User: The target is the ArpU family transcriptional regulator from Bacillus: MKGDDKNHEIRFKQIERTLKYALDNDQRQIIELKYFGSEKVKDSYVYNELMIRRDSFYENKKIAIRLIATALGII

The starting nanobody, numbered sequentially, is: QVQLQESGGGLVQAGGSLRLSCAASGNIFSDNTMGWYRQAPGKEREFVASISSSGSTDYADSVKGRFTISRDNAKNTVYLQMNSLKPEDTAVYYCAVSNFRGLFGVRVQRYWGQGTQVTVSS

A model of the two together, with the target as the first chain:
């Protein structure tokens, strides 16, 4: 019980830190709205709600995913 | 809630300039994006420009190089400087604000102004 709670808190803080410090504000908003909501959403919902062009969205999403992978030591 | 008030619209000759303003009041989040849309008669509302609270901008291809978006965060006001206006720019221009709440309850709340008419004569 204690070990599981501690591990969840550590992973949660790592995710939060990665999003805040690895990504710029636009990239963070893209990732959070696309992946961290309660429901799965289409890419078009995300770029329409954030008021960014489709091309800008995909460029920043690609960069954001790469930055997250680097920060987490996957690549 | 959020209230938006546009101003600065009017009639101008082709090649002329106008500056639109939109003051936002109410519950504006620190993470927000302000922008402009426009709607010509018989057409759908289309994106014109946006600027995030961190200053990142985006523009529709049809206005890039002619229009400039800017903001004053202390006044929660967004501006659209429109230069080299063309008859095709004739539309009602709408201000929009998207409030962003991050992590664990992520949501966007979108608010719209009532619009301001821009008419560009030949």
């Amino acid at each position: 019980m204690k070990g599981d709670d501690k591990n969840h808190e550590i992973r949660f803080k790592q995710i939060e830190r990665t999003l805040k410090y690895a990504l710029d504000n636009d990239q963070r908003q893209i990732i959070e709205l696309k992946y961290f909501g309660s429901e799965k959403v289409k890419d078009s919902y995300v770029y329409n709600e954030l008021m960014i062009r489709r091309d800008s969205f995909y460029e920043n999403k690609k960069i954001a995913i790469r930055l997250i992978a680097t920060a987490l030591g996957i690549i | 809630q959020v209230q938006l008030q546009e101003s600065g619209g009017g009639l101008v000759q082709a090649g002329g300039s106008l500056r639109l303003s939109c003051a936002a009041s109410g519950n504006i989040f620190s993470d927000n994006t302000m922008g402009w849309y426009r709607q010509a008669p018989g057409k759908e509302r289309e994106f014109v420009a946006s600027i995030s609270s961190s200053g990142s901008t985006d523009y529709a291809d049809s206005v890039k190089g002619r229009f400039t978006i800017s903001r004053d965060n202390a006044k929660n006001t967004v501006y659209l400087q429109m230069n080299s206006l063309k008859p095709e720019d004739t539309a009602v221009y709408y201000c929009a604000v998207s409030n962003f709440r991050g992590l664990f309850g992520v949501r966007v709340q979108r608010y719209w102004g009532q619009g301001t008419q821009v008419t560009v004569s030949s």

Advisor: All structures and binding effects discussed here are computed by a model, not measured.

User: Binder Y59 grazes target R53, and binder S98 hydrogen-bonds to the target's E49 backbone. With Y59D+S98H, would predicted binding get stronger?

Advisor: No, it would weaken greatly, and no reliable pose emerges. Histidine may be too large to replace the serine, though Y59D could also be responsible.

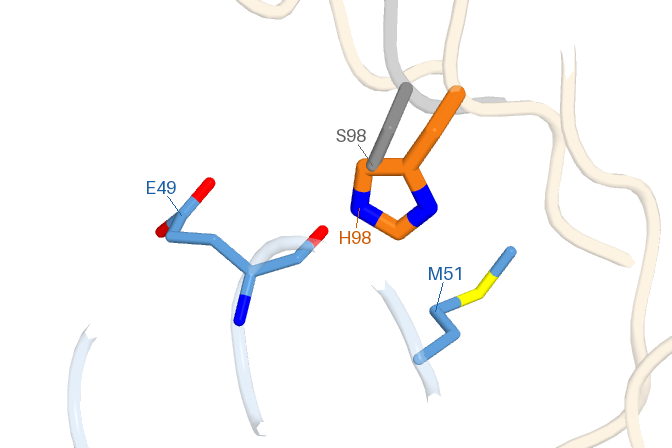
S98H near target E49 and M51, with the old side chain gray, the new one orange and target residues blue. Each close-up shows one of several predicted models, with close polar atoms joined by dashes; the description keeps to bonds found in a majority of the models.

User: Binder S56, in CDR2, hydrogen-bonds to target D26. Does S56P sacrifice binding strength?

Advisor: Yes, predicted strength falls. Proline rests against D26 but cannot donate a hydrogen bond, and its rigid ring may also strain the loop.

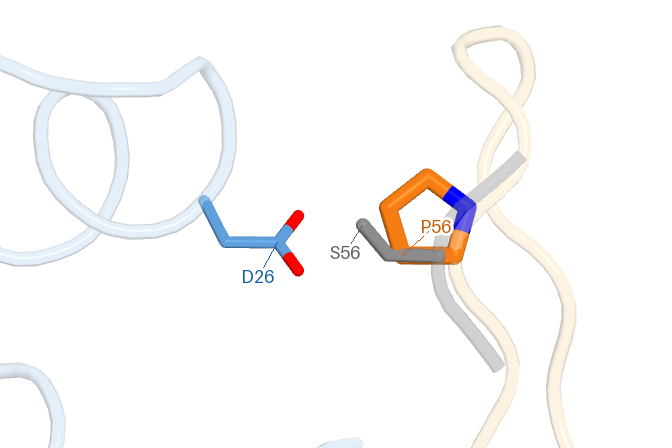
S56P beside target D26.

User: Binder F104, in CDR3, lies against target F12. Is the F104Y variant worse at binding than the baseline?

Advisor: No, it is predicted to be better and becomes the baseline. Tyrosine keeps the F12 contact and hydrogen-bonds to target E16, while binder D31 gains a bond to target Q29. The hydroxyl probably helps by adding a polar partner without giving up the ring.

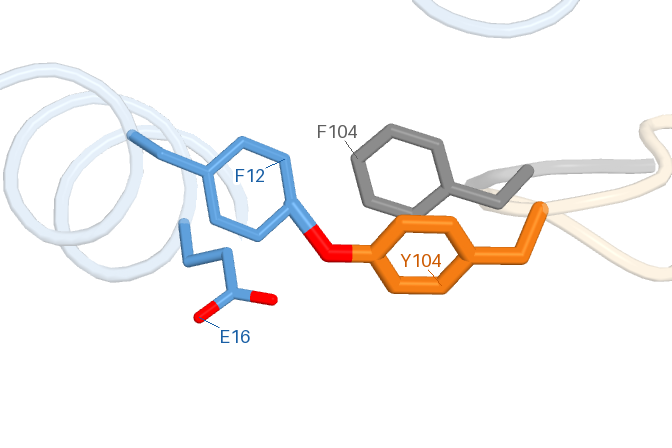
F104Y with target F12 and E16.

User: Binder G35 only brushes target M51, as Y59 does target R53. Would G35L+Y59H strengthen predicted binding?

Advisor: No, it would weaken sharply. Leucine reaches M51 and histidine still grazes R53, but binder T33 loses M51. Binder D31 trades its R28 salt bridge and Q29 bond for a backbone bond to target N25. The added bulk may displace CDR1, although neither substitution is tested alone.

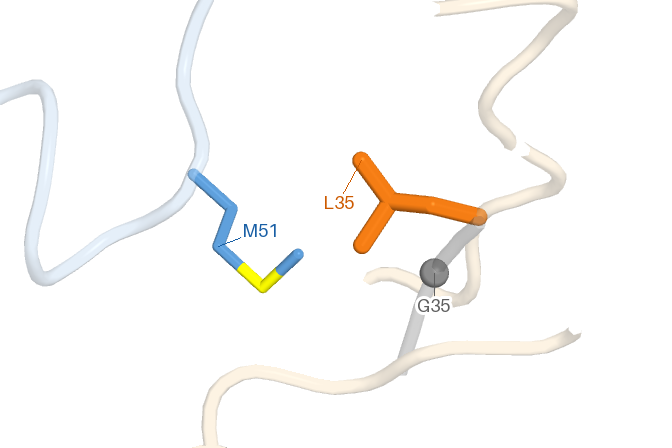
G35L next to target M51.

User: Binder V108 sits against target L33 and E49. Does V108N cost binding strength?

Advisor: Yes, a great deal in the prediction. Asparagine still touches L33 and hydrogen-bonds to both the side chain and backbone of E49. Those bonds probably cannot repay the cost of stripping water from an amide beside a leucine.

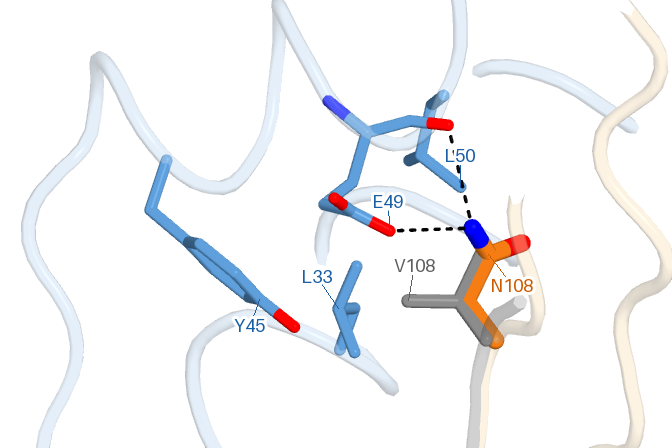
V108N among target L33, Y45, E49 and L50.

User: Binder F100 contacts target Q29 and L50, while G35 skims M51. Is G35R+F100W a worse binder than the baseline?

Advisor: Yes, it is predicted to be far worse, with no dependable pose. Both substitutions add bulk and arginine adds charge, so either could disrupt the fit.

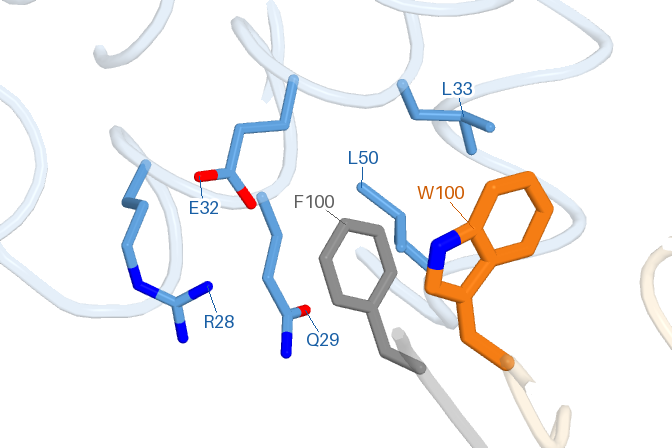
F100W overlaid on the earlier design's pose, with target R28, Q29, E32, L33 and L50.

User: In this baseline, binder S56 has only a faint contact with target D26, as G102 does with target E32. Would S56T+G102Q bind more strongly?

Advisor: No, predicted binding is much weaker. Threonine meets D26, and glutamine just reaches target R28 and E32. These contacts do not explain the drop, though CDR3 may need glycine's flexibility.

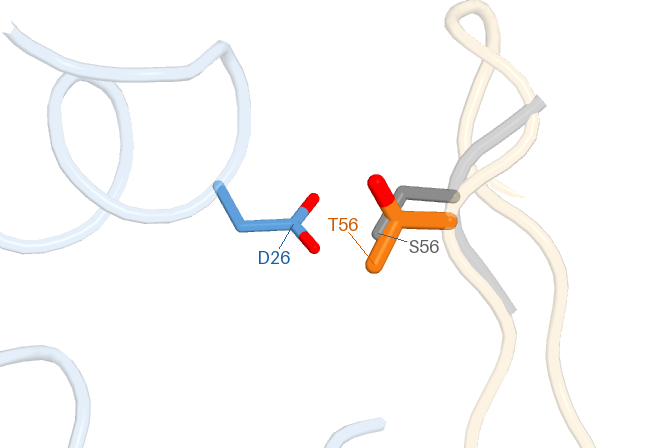
S56T beside target D26.

User: Binder D31 forms a salt bridge with target R28 and a hydrogen bond with Q29, and binder A96 touches target M51. Does D31N+A96L sacrifice strength?

Advisor: Yes, the predicted loss is large, and the model cannot place the binder with confidence. Asparagine removes the charge that pairs with R28, while leucine may crowd M51. Either could account for it.

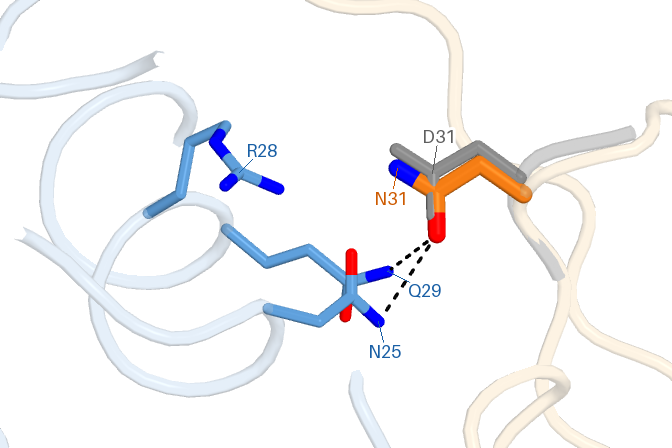
D31N near target N25, R28 and Q29.

User: Binder S54 grazes target N25. Binder R110 hydrogen-bonds to the target's N48 backbone and lies against M51. Is S54A+R110L worse than the baseline?

Advisor: No, it is predicted to be better, and both substitutions carry forward. A54 has no lasting target contact, while L110 packs against E49 and M51 and bonds to E49 through its own backbone. Binder S98 gains target L50, though binder T33 and S50 let go of M51. Leucine plausibly suits the nonpolar methionine, but its share cannot be separated from that of S54A.

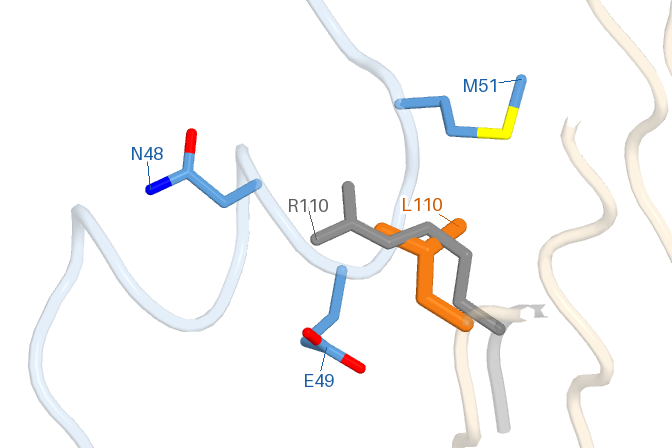
R110L with target N48, E49 and M51.

User: Binder L103 nestles against target E32 and F36. With L103V, would predicted binding get stronger?

Advisor: No, it would weaken. Valine keeps both partners, and binder F100 picks up E32. The shorter side chain may fill this space less snugly.

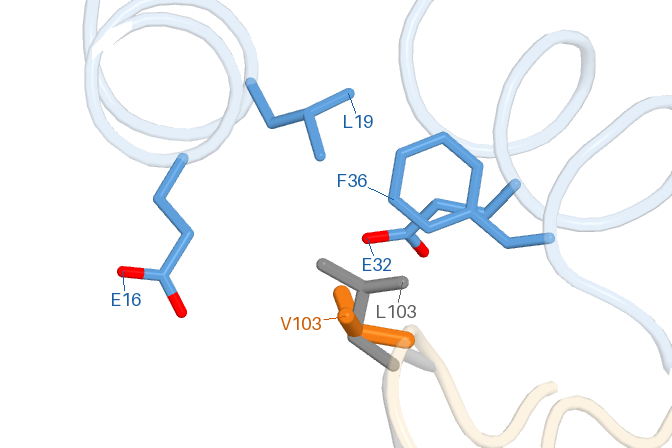
L103V among target E16, L19, E32 and F36.

User: Binder L110 contacts target E49 and M51, with that backbone bond to E49. Does L110Y give up strength?

Advisor: Yes, predicted strength drops steeply. Tyrosine touches both residues but loses the bond. Binder T33, F47 and S50 now engage M51, while S98 loses L50 and M51, and D31 loses Q29. The larger ring seems to shift how the binder sits.

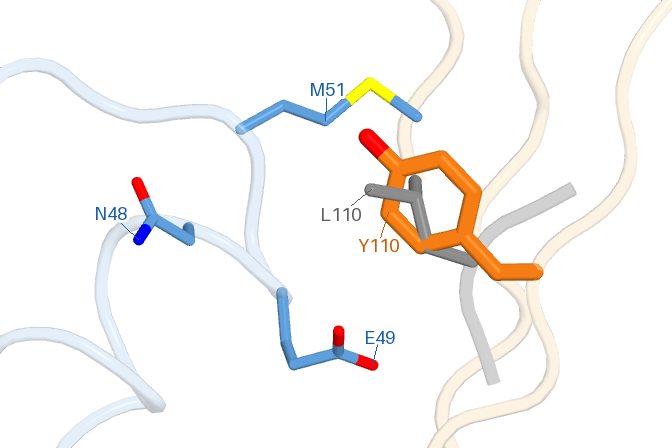
L110Y with target N48, E49 and M51.

User: Binder Y104 touches target F12 and bonds to E16, while L110 covers E49 and M51. Is Y104F+L110R worse than the baseline?

Advisor: Yes, it is predicted to be far worse. Phenylalanine keeps F12 but loses E16. Arginine still touches M51 and bonds to the target's N48 and E49 backbone, yet binder S98 loses L50 and M51. Only S54A now differs from the start, which suggests that it does not deliver the gains by itself.

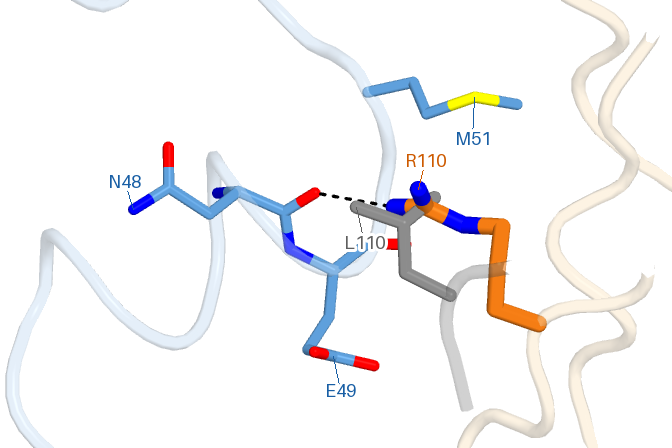
L110R with target N48, E49 and M51.

User: Binder S52 lightly touches target N25, as G102 does target E32. Would S52N+G102Y strengthen predicted binding?

Advisor: No, it would weaken. Asparagine contacts N25 and bonds to target D26, and tyrosine bonds to target R28 and E32. However, binder L103 loses E32 and F36, and Y104 loses E16. The new bonds may come at the price of dislodging the CDR3 tip, though neither substitution is isolated.

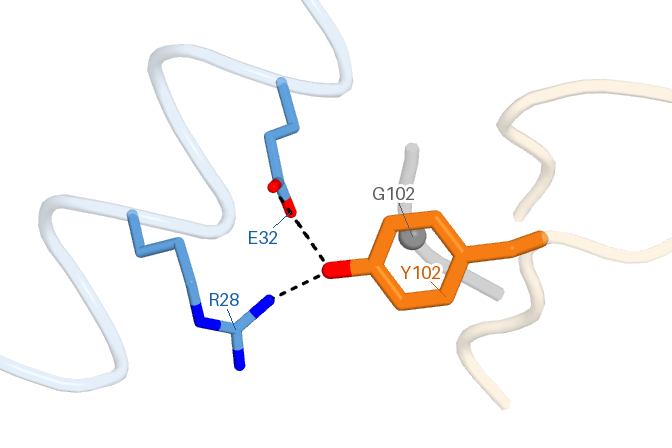
G102Y beside target R28 and E32.

User: Does L103F, replacing the binder leucine that rests on target E32 and F36, sacrifice strength?

Advisor: Yes, predicted strength declines. Phenylalanine reaches target F12, E16, L19 and F36, and its backbone bonds to E32. Since both a smaller and a larger residue do worse, leucine's shape probably matters more than how widely the side chain reaches.

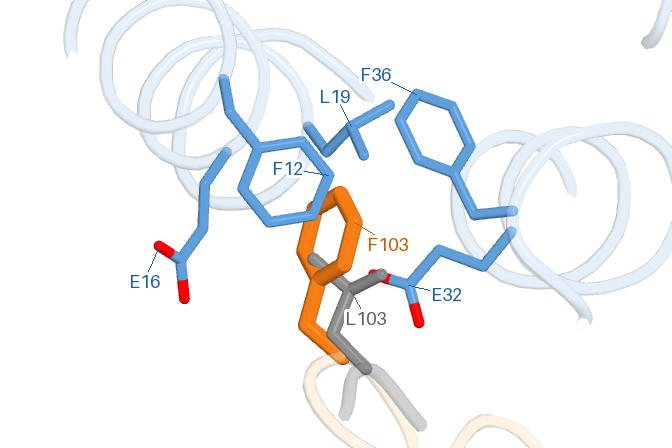
L103F among target F12, E16, L19, E32 and F36.

User: Binder V108 contacts target L33 and E49, and L110 contacts E49 and M51. Is V108W+L110R worse than the baseline?

Advisor: Yes, it is predicted to be much worse, with no trustworthy pose. Earlier designs dock with R110, so tryptophan overfilling the valine's space is the likelier cause, although arginine may contribute.

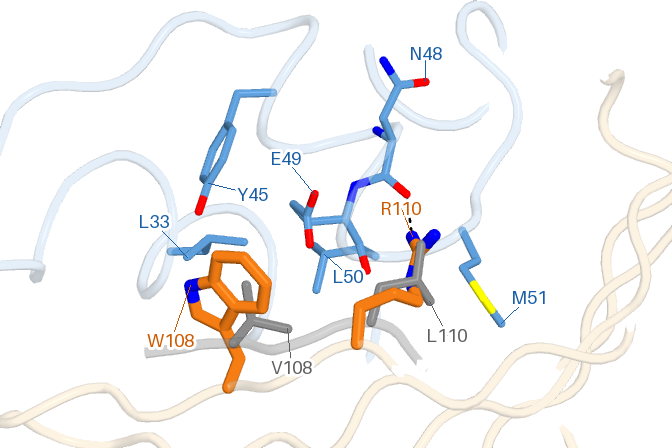
V108W+L110R near target L33, Y45, N48, E49, L50 and M51.

User: Binder S98 bonds to the target's E49 backbone and touches L50 and M51. With S98A, would predicted binding get stronger?

Advisor: No, it would weaken greatly. Alanine keeps only L50, and the salt bridges from binder D31 to target R28 and binder D58 to target R53 both disappear. The serine hydroxyl probably helps position the whole interface.

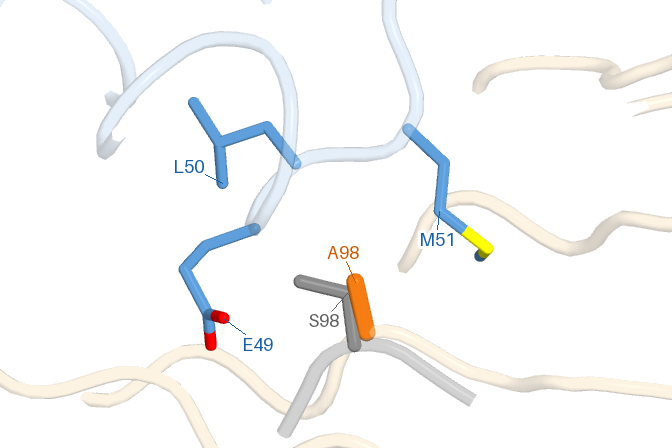
S98A with target E49, L50 and M51.

User: Binder D31 pairs with target R28 and Q29, and S98 with target E49, L50 and M51. Does D31H+S98F sacrifice strength?

Advisor: Yes, the predicted loss is severe, and no credible pose remains. Histidine removes a negative charge, while phenylalanine replaces the hydroxyl with a bulky ring. Either could be responsible.

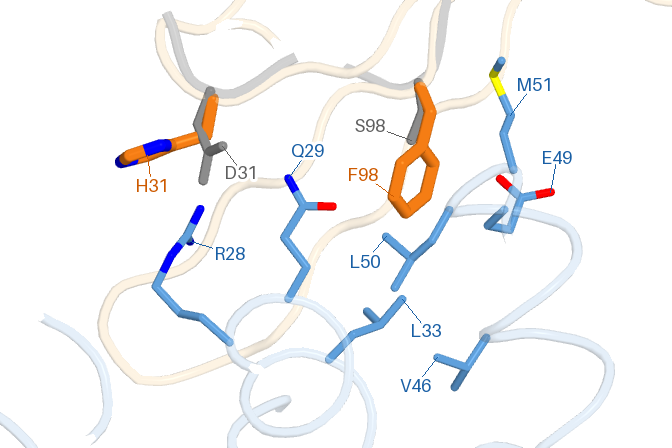
D31H+S98F overlaid on the earlier design's pose, with target R28, Q29, L33, V46, E49, L50 and M51.

User: Which design comes out best, and what does this target want from a binder?

Advisor: The best carries S54A+F104Y+R110L and is predicted to bind far better than the start, with a confidently modelled interface: QVQLQESGGGLVQAGGSLRLSCAASGNIFSDNTMGWYRQAPGKEREFVASISSAGSTDYADSVKGRFTISRDNAKNTVYLQMNSLKPEDTAVYYCAVSNFRGLYGVRVQLYWGQGTQVTVSS

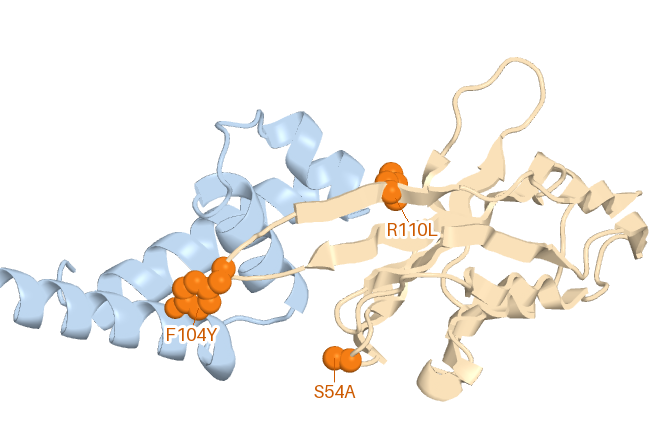
The final complex, with the target pale blue, the binder pale orange and side chains that differ from the start as orange spheres.

The predictions favor a closely fitted, largely nonpolar CDR3. Binder F100 covers target Q29 and L50, while L103, V106 and V108 spread over target E32, L33, F36 and E49. Target M51 is surrounded by binder Y37, A96, S98 and L110. Leucine does best among the residues tried at 103, as does valine at 108. Leucine is also favored at 110, though its gain comes together with S54A.

A few polar contacts complete the fit. The clearest preferences are a small hydrogen-bond donor at binder 98, facing the target's E49 backbone, and a tyrosine at 104, touching target F12 and bonding to E16. Binder D31 and D58 supply negative charges for target R28 and R53.

The predictions argue against proline at binder 56, a polar amide at 108, tyrosine at 110 and losing the hydroxyl at 98. Replacing D31 or enlarging G35, A96, F100, G102 or V108 also fares poorly, but only paired substitutions support that. Extra contacts appear to be worth little when they disturb the existing fit.